User: How can an antibody hold a helical surface where aromatic and aliphatic side chains lie among charges of both signs? The target is SrfA protein from Gammaproteobacteria.

Target sequence: MAEPQDKYTRRTGRTWADDQATYNRLREEADAARQKLRESGYSGAEYDQLRQAAFDLNRKANQYWEQMLSDLRQED

Starting antibody Fv: VH: QVQLVQSGAEVKKPGASVKVSCKAFGYDFTDYFIHWVRQAPGQGLEWVGWIFFILNTTNYAQKFQGRVTMTRDTSISTAYMELSRLRSDDTAVYYCARNFYPFSPLDIWGQGTMVTVSS VL: DIQMTQSPSSVSASVGDRVTIACRASESVDFDLNWYQQRPGKAPQLLIYAADNLQSGVPSRFSGSGSGTDFTLTINSLQPEDFATYYCQQSLNNPYTFGGGTKLEIK

Modelled complex:
């Protein structure tokens, strides 16, 4: 009987553990972008760019986890 | 309405085991983590561990390793926590709570289950 | 394990006051700091997540700030229903760890 993680690797060409590590890195990038936004003081021309970058990185991390779950659930 | 409903209070003797249930309503629980957090009378909150339903994997705080087992029954949307070799200092309210993303906050909590361990 | 230290352990204040509660982590938790409210006899409820985001349904008089090791929960214009114990909690690493709590008493 194939383990769910073995099916995942066959389907995606990546291990679940490797994709978890990628998710963690994306989360760290989102946190770093939020820190830059805080340090900007929430004003000025740079504010809009920093706000958008933080939003986009957070969405990217969340979407990565959601795709991992989607790939895990797929039937063979 | 999303909620977690836990089993009723338990009174146990030292050395016994207890199994607390946590049933999910109003959402597809299979993609979620269920965490267990306990609170001794008049004390703060202490994390016990989690179970990730879809992979049936667990992570336990080291102090509970070897005494706690977390399981689930997907057919009835229910998680379980079993704590063995009970001691008086295991007396606490045991909460289940959920999150979706790894390392995210616990957004919905069960009502709690009082476990009393006394001679 | 990352230790979380809250101060004060209790505070007494009047309706309408501004209350500030501090939380310190033993090492950086980046923005992975959450606040919970626990009313007497009830389960905790998520109040603030990721340092400064209000959970849906939480009144705007609550706010969070901080990053790294030092965090603050602020309640502006304290209301009678805010009588509760407040916990910070880091979610950066397992095990999740909580502060010791701050009991807010209304005069």
């Amino acid at each position: 009987m194939a383990e769910p993680q073995d099916k995942y690797t066959r389907r995606t060409g990546r291990t679940w553990a490797d994709d978890q590590a990628t998710y963690n890195r994306l989360r760290e990038e989102a946190d770093a972008a939020r820190q830059k936004l805080r340090e900007s003081g929430y004003s000025g021309a740079e504010y809009d760019q920093l706000r958008q970058a933080a939003f986009d990185l957070n969405r990217k991390a969340n979407q990565y986890w959601e795709q991992m779950l989607s790939d895990l659930r797929q039937e063979d | 309405q999303v909620q977690l409903v836990q089993s009723g209070a338990e009174v146990k003797k030292p050395g016994a085991s207890v199994k607390v249930s946590c049933k999910a309503f109003g959402y597809d629980f299979t993609d979620y983590f269920i965490h267990w957090v306990r609170q001794a009378p008049g004390q703060g909150l202490e994390w016990v561990g989690w179970i990730f339903f879809i992979l049936n994997t667990t992570n336990y705080a080291q102090k509970f390793q070897g005494r706690v087992t977390m399981t689930r029954d997907t057919s009835i949307s229910t998680a379980y926590m079993e704590l063995s070799r009970l001691r008086s200092d295991d007396t606490a309210v045991y909460y289940c709570a959920r999150n979706f993303y790894p390392f995210s906050p616990l957004d919905i909590w069960g009502q709690g289950t009082m476990v009393t361990v006394s001679s | 394990d990352i230790q979380m230290t809250q101060s004060p352990s209790s505070v007494s204040a009047s309706v309408g006051d501004r209350v500030t509660i501090a939380c310190r982590a033993s090492e950086s938790v980046d923005f992975d700091l959450n606040w919970y409210q626990q009313r007497p006899g009830k389960a905790p409820q998520l109040l603030i997540y990721a340092a400064d985001n209000l959970q849906s349904g939480v009144p705007s008089r609550f706010s969070g700030s901080g990053s790294g090791t030092d965090f603050t929960l602020t309640i502006n214009s304290l209301q009678p229903e805010d009588f509760a114990t407040y916990y910070c909690q880091q979610s950066l690493n397992n095990p999740y760890t909580f502060g010791g709590g701050t009991k807010l008493e209304i005069k």

Advisor: It has to cover nonpolar surface while giving partners to the charges it shields from water. All structures and binding effects here are computed estimates that only experiments could confirm. HC and LC mark the binder's heavy and light chains, each numbered sequentially; residues without a chain label are the target's.

User: LC L92, in CDR-L3, only grazes R27. Does LC L92→R weaken or strengthen the grip?

Advisor: It strengthens the predicted grip, and this variant becomes the parent. The arginine lightly touches target E28 and D31, while HC F103 loses its packing against R27. A positive charge probably suits those acidic neighbours better than leucine does.

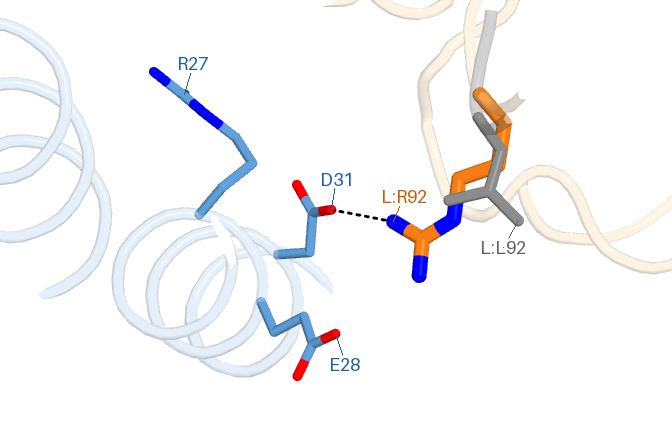
LC L92→R near target R27, E28 and D31, with the old side chain gray, the new one orange and target residues blue. Each close-up shows one of several predicted models, with close polar atoms joined by dashes; a bond that most other predictions lack is treated as absent in the text.

User: In CDR-H1, HC D28 and HC D31 both form salt bridges with R73, and the latter also rests against L69. Would HC D28→T with HC D31→I be a gain or a loss?

Advisor: A predicted loss, so the parent stays. Threonine skims R73 and isoleucine packs against it, but both salt bridges go, as does the hydrogen bond from HC T30. LC S67 gains a hydrogen bond to R38. Leaving R73 without its acidic partners is the likely cost, though neither mutation can be blamed alone.

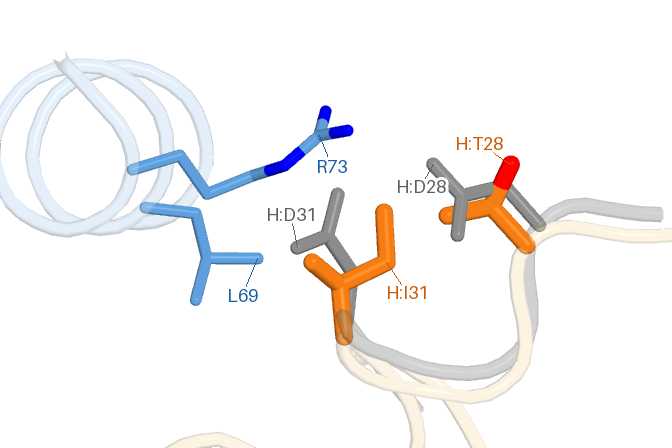
HC D28→T and HC D31→I with target L69 and R73.

User: LC F31, in CDR-L1, lies against R34, Q35 and R38. Rate LC F31→Y as positive, negative or null for affinity.

Advisor: Negative, by prediction. Tyrosine hydrogen-bonds to Y42 and the backbone of R34 and R38, but the Q35 packing disappears, along with the backbone hydrogen bond between LC A50 and R34. Accommodating the hydroxyl may cost more than its new bonds return.

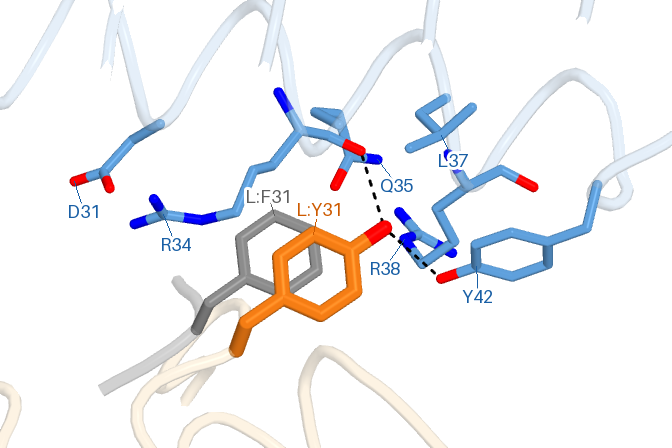
LC F31→Y among target R34, Q35, R38 and Y42.

User: HC Y101, in CDR-H3, contacts N62 and W65 and hydrogen-bonds to E66. Does HC Y101→A leave binding intact?

Advisor: Yes, modelled binding is essentially untouched, and in a tie the parent stays. Alanine keeps only the W65 contact, while HC F103 settles against Y23, N24 and R27, perhaps making up for the missing ring.

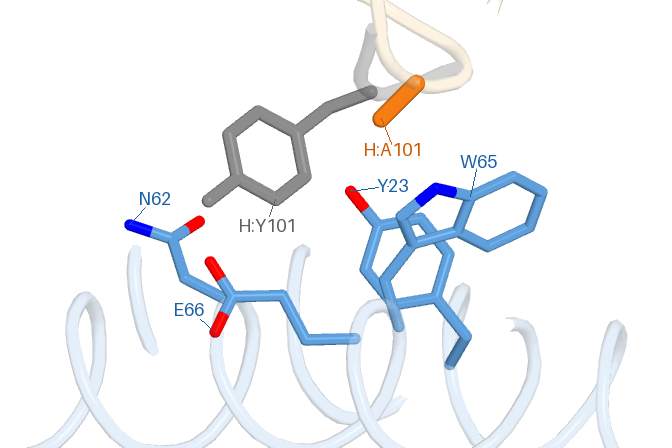
HC Y101→A with target Y23, N62, W65 and E66.

User: LC N53, in CDR-L2, just reaches R34. Is LC N53→D bad news for binding?

Advisor: No, the prediction is neutral. Aspartate makes a salt bridge with R34, but that arginine already has LC D52 as a partner, so a second acid may add little.

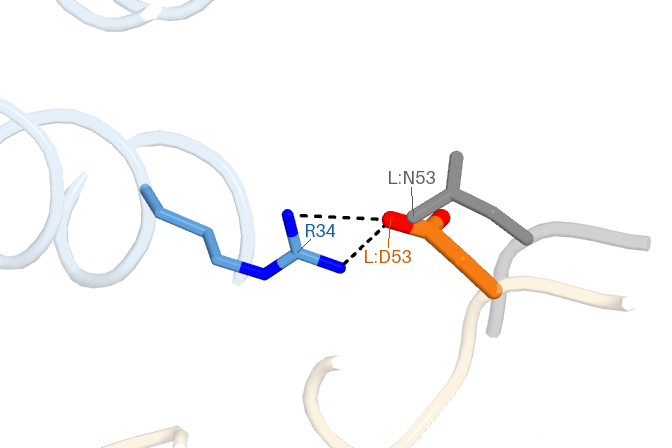
LC N53→D beside target R34.

User: HC F33, in CDR-H1, leans on W65. Does HC F33→V loosen or tighten the hold?

Advisor: Neither, the computed hold is about the same. Valine has no lasting target contact, but HC Y101 gains packing with E66, and HC F103 with Y23 and N24, which may compensate.

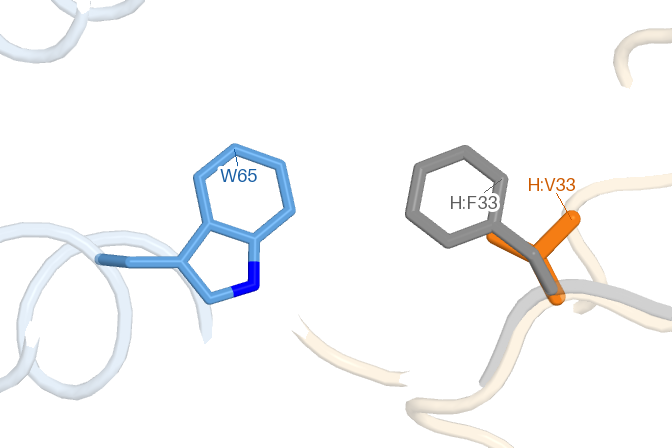
HC F33→V with target W65.

User: LC A50, in CDR-L2, hydrogen-bonds to R34 through its backbone. Would LC A50→S be a gain or a loss?

Advisor: Neither one, as modelled. Serine keeps the same bond, which requires no particular side-chain group.

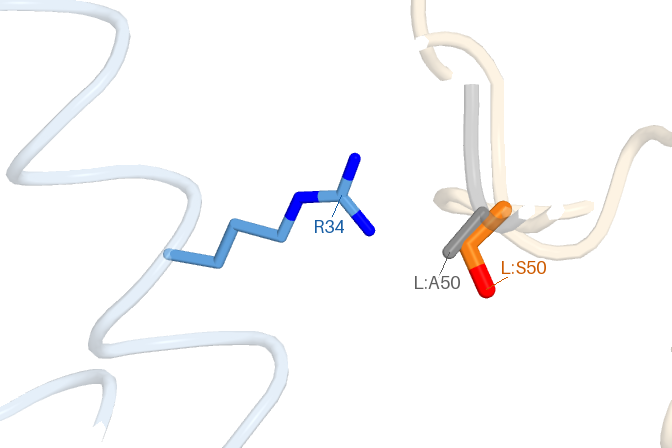
LC A50→S beside target R34.

User: Take a larger replacement at that backbone contact with R34. Is LC A50→Y positive, negative or null?

Advisor: Null is the prediction. The backbone bond persists, and salt bridges appear from LC D32 to R27 and LC R92 to E28, without evident benefit. Side-chain size seems to matter little here.

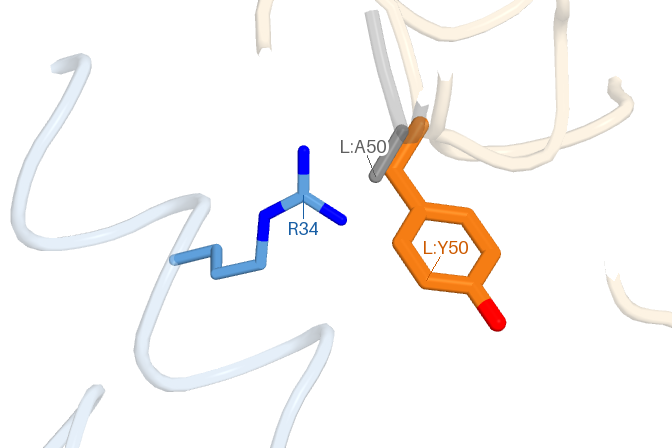
LC A50→Y beside target R34.

User: HC F100, in CDR-H3, presses against W65, E66 and L69, with a backbone hydrogen bond to W65. Does HC F100→K leave binding intact?

Advisor: No, it impairs predicted binding. Lysine keeps the backbone bond and pairs with E66, and neighbouring loop residues gain contacts with E66, Y23 and R27. However, the ring's packing is gone, suggesting that covering this largely nonpolar patch is worth more than a salt bridge.

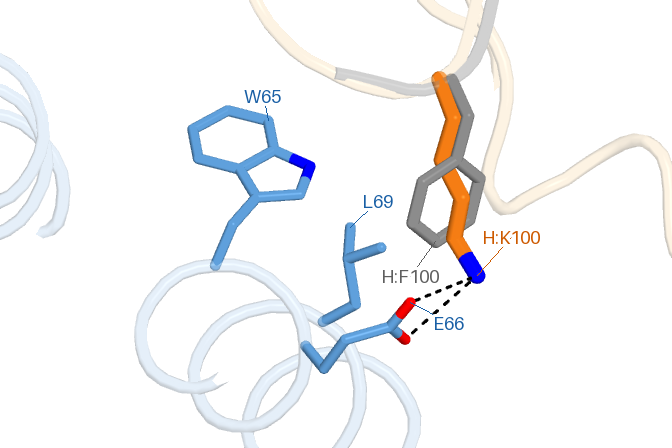
HC F100→K with target W65, E66 and L69.

User: HC P102, in the same loop, sits against Y23 and W65. Is HC P102→I bad news?

Advisor: No, it's neutral news in the model. Isoleucine touches both rings too, so either nonpolar side chain seems to serve. Salt bridges again form from LC D32 to R27 and LC R92 to E28.

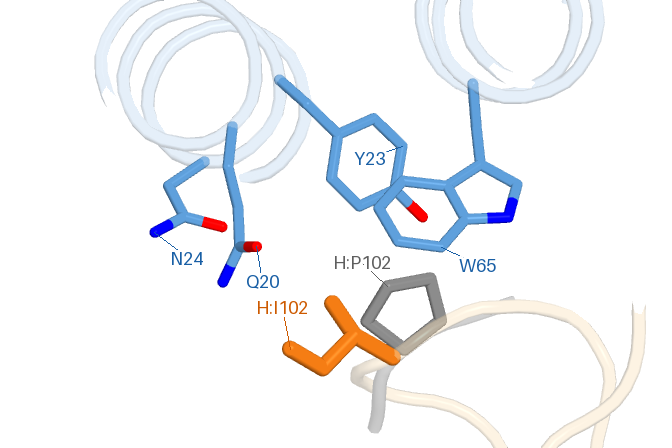
HC P102→I among target Q20, Y23, N24 and W65.

User: HC P105, also in CDR-H3, has no persistent target contact. Does HC P105→G weaken or strengthen the grip?

Advisor: It strengthens the computed grip and joins LC R92 in the parent. Glycine makes no steady contact either, but HC F103 now packs against Y23 and R27, and LC D32 pairs with R27. Releasing proline's backbone constraint may let the loop seat better. Similar contacts appear in neutral variants, so they alone don't explain the gain.

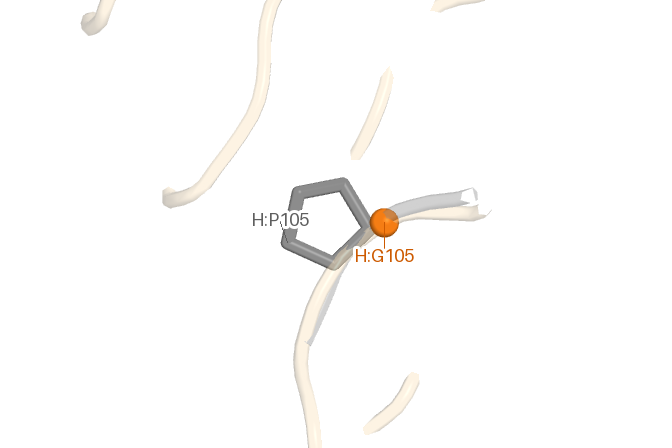
HC P105→G, with no target residue close enough to draw.

User: LC D30, in CDR-L1, sits near the like-charged target D31. LC R92 now pairs with E28, close to the positive R27. Would LC D30→Y with LC R92→D be a gain or a loss?

Advisor: A loss, as predicted. Tyrosine only brushes target D31, and the new aspartate holds no stable contact. Replacing the partner of E28 with an acid is a plausible cause, but the two mutations aren't separated.

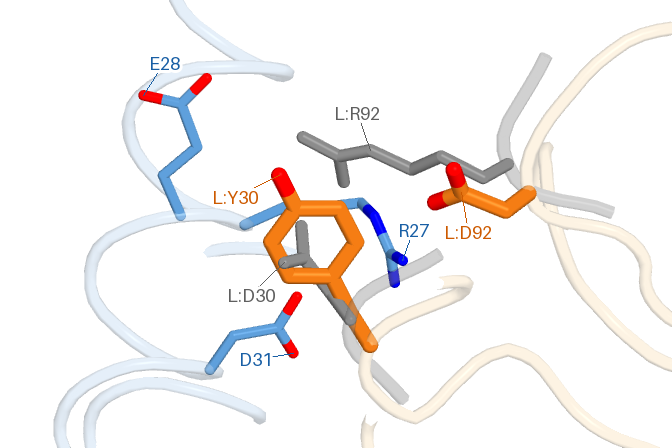
LC D30→Y and LC R92→D with target R27, E28 and D31.

User: HC F29, in CDR-H1, has no regular target contact, and LC D30 still faces target D31. Rate HC F29→L with LC D30→S for affinity.

Advisor: Positive, by prediction, and both enter the parent. Leucine also stays off the target, serine hydrogen-bonds to target D31, and HC T30 gains packing against R73. Trading repulsion for a hydrogen bond likely helps, though the leucine could contribute indirectly.

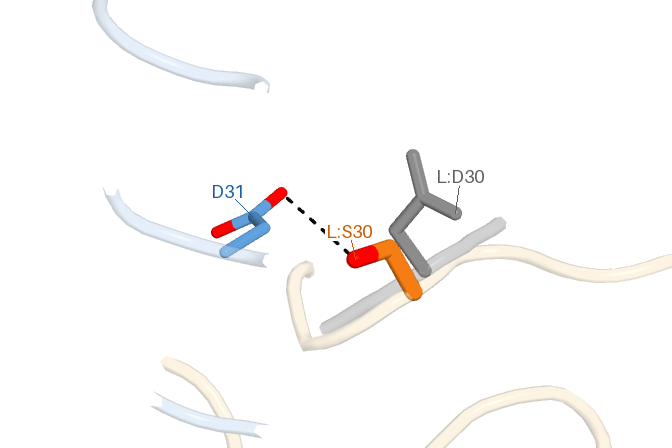
LC D30→S beside target D31.

User: HC Y101 now packs against N62, W65 and E66, still hydrogen-bonding to the last. Does binding survive HC Y101→R?

Advisor: Yes, it is expected to be essentially unchanged. Arginine lies along N62 and W65, hydrogen-bonds to N62 and forms a salt bridge with E66. With alanine also tolerated, this position appears permissive.

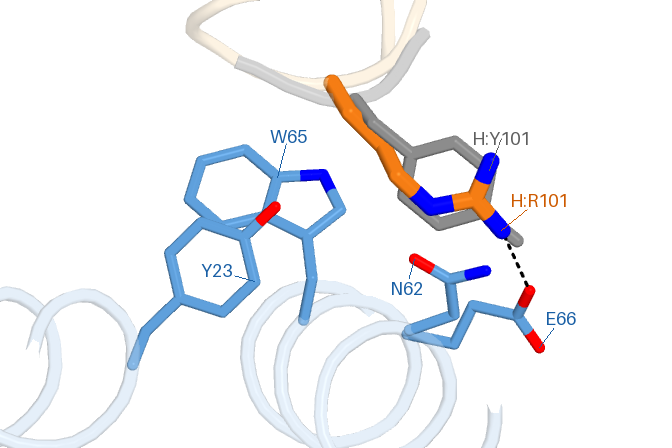
HC Y101→R with target Y23, N62, W65 and E66.

User: HC L106, in CDR-H3, makes no sustained contact with the target. Is HC L106→F bad news?

Advisor: No, predicted binding holds level. Phenylalanine doesn't engage the target either, which may be why. LC R92 loses a salt bridge it has in the parent, to target D31, at no apparent cost.

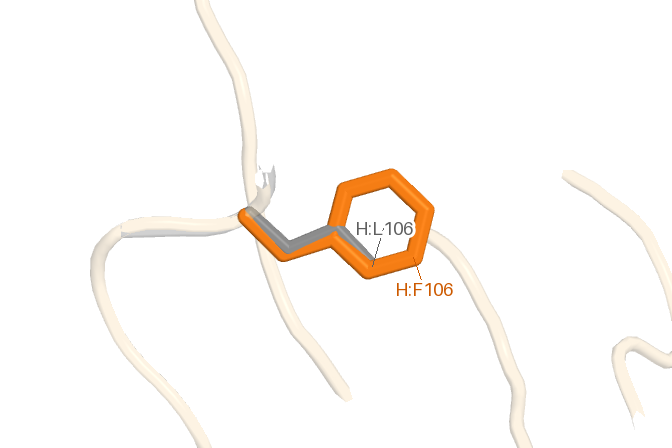
HC L106→F, with no target residue near enough to show.

User: HC T30, in CDR-H1, rests against R73. Does HC T30→N weaken or strengthen the hold?

Advisor: Neither, in the model. Asparagine scarcely reaches R73, HC D28 loses its salt bridge there, and LC F31 comes off R38. The remaining bridge from HC D31 to R73 may be enough.

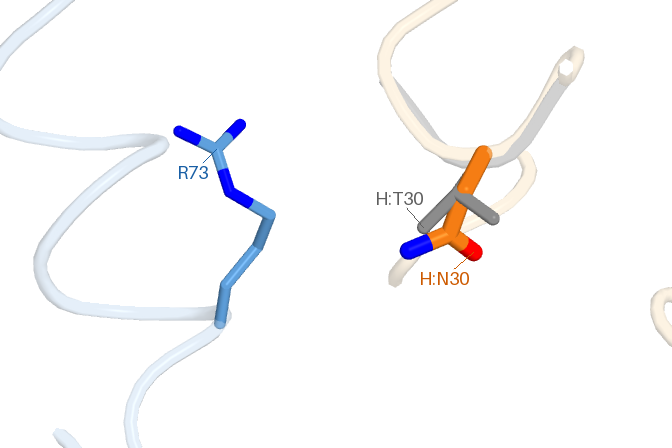
HC T30→N beside target R73.

User: In CDR-H3, HC Y101 contacts N62, W65 and E66, and HC F103 lies against R27. Would HC Y101→R with HC F103→H be a gain or a loss?

Advisor: Neither one is predicted. Arginine repeats its contacts with N62, W65 and E66, and histidine takes over the packing against R27. Since the arginine alone is neutral, the smaller ring seems an adequate substitute.

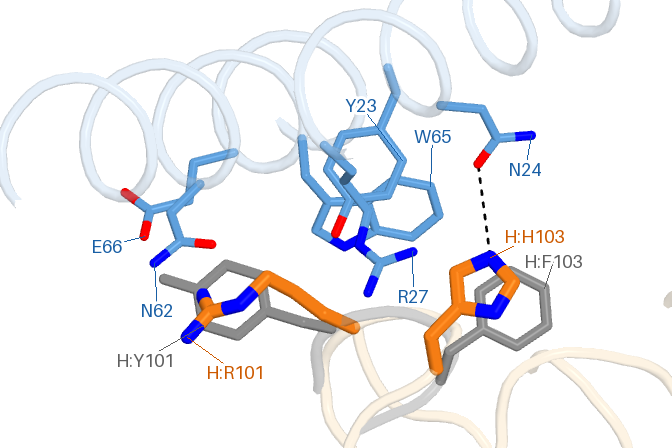
HC Y101→R and HC F103→H with target Y23, N24, R27, N62, W65 and E66.

User: Which variant ranks highest overall?

Advisor: The one carrying LC L92→R, HC P105→G, HC F29→L and LC D30→S. Its predicted binding is far better than the start's, and its interface is modelled with confidence.

Final sequences: VH: QVQLVQSGAEVKKPGASVKVSCKAFGYDLTDYFIHWVRQAPGQGLEWVGWIFFILNTTNYAQKFQGRVTMTRDTSISTAYMELSRLRSDDTAVYYCARNFYPFSGLDIWGQGTMVTVSS VL: DIQMTQSPSSVSASVGDRVTIACRASESVSFDLNWYQQRPGKAPQLLIYAADNLQSGVPSRFSGSGSGTDFTLTINSLQPEDFATYYCQQSRNNPYTFGGGTKLEIK

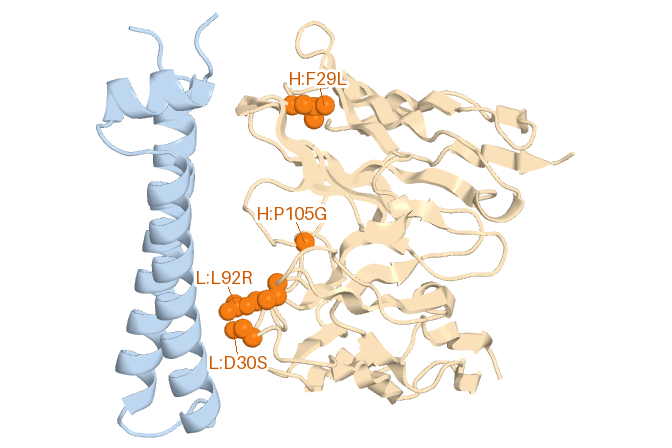
The final complex, with the target pale blue, the binder pale orange and side chains that differ from the start as orange spheres.

User: What does this target want from a binder?

Advisor: The predictions favor nonpolar cover around W65 and L69, notably the ring of HC F100. HC F52, HC I54 and HC L55 extend that cover over W16 and L72, though no variant tests them. They also favor acidic partners for R73, supplied by HC D28 and HC D31, and phenylalanine at LC 31 against R34, Q35 and R38.

Near target E28 and D31, the preference is for arginine at LC 92 and probably a small, uncharged hydrogen-bond donor at LC 30, although serine there appears only alongside HC L29. Glycine is preferred to proline at HC 105, away from direct contact. HC 101 and LC 50 accept very different side chains.

The predictions argue against removing both acids from beside R73, trading HC F100 for lysine, adding a hydroxyl to LC F31, or combining an acid at LC 92 with tyrosine at LC 30. An extra salt bridge or hydrogen bond does not by itself improve computed binding, particularly when existing packing is lost to make it.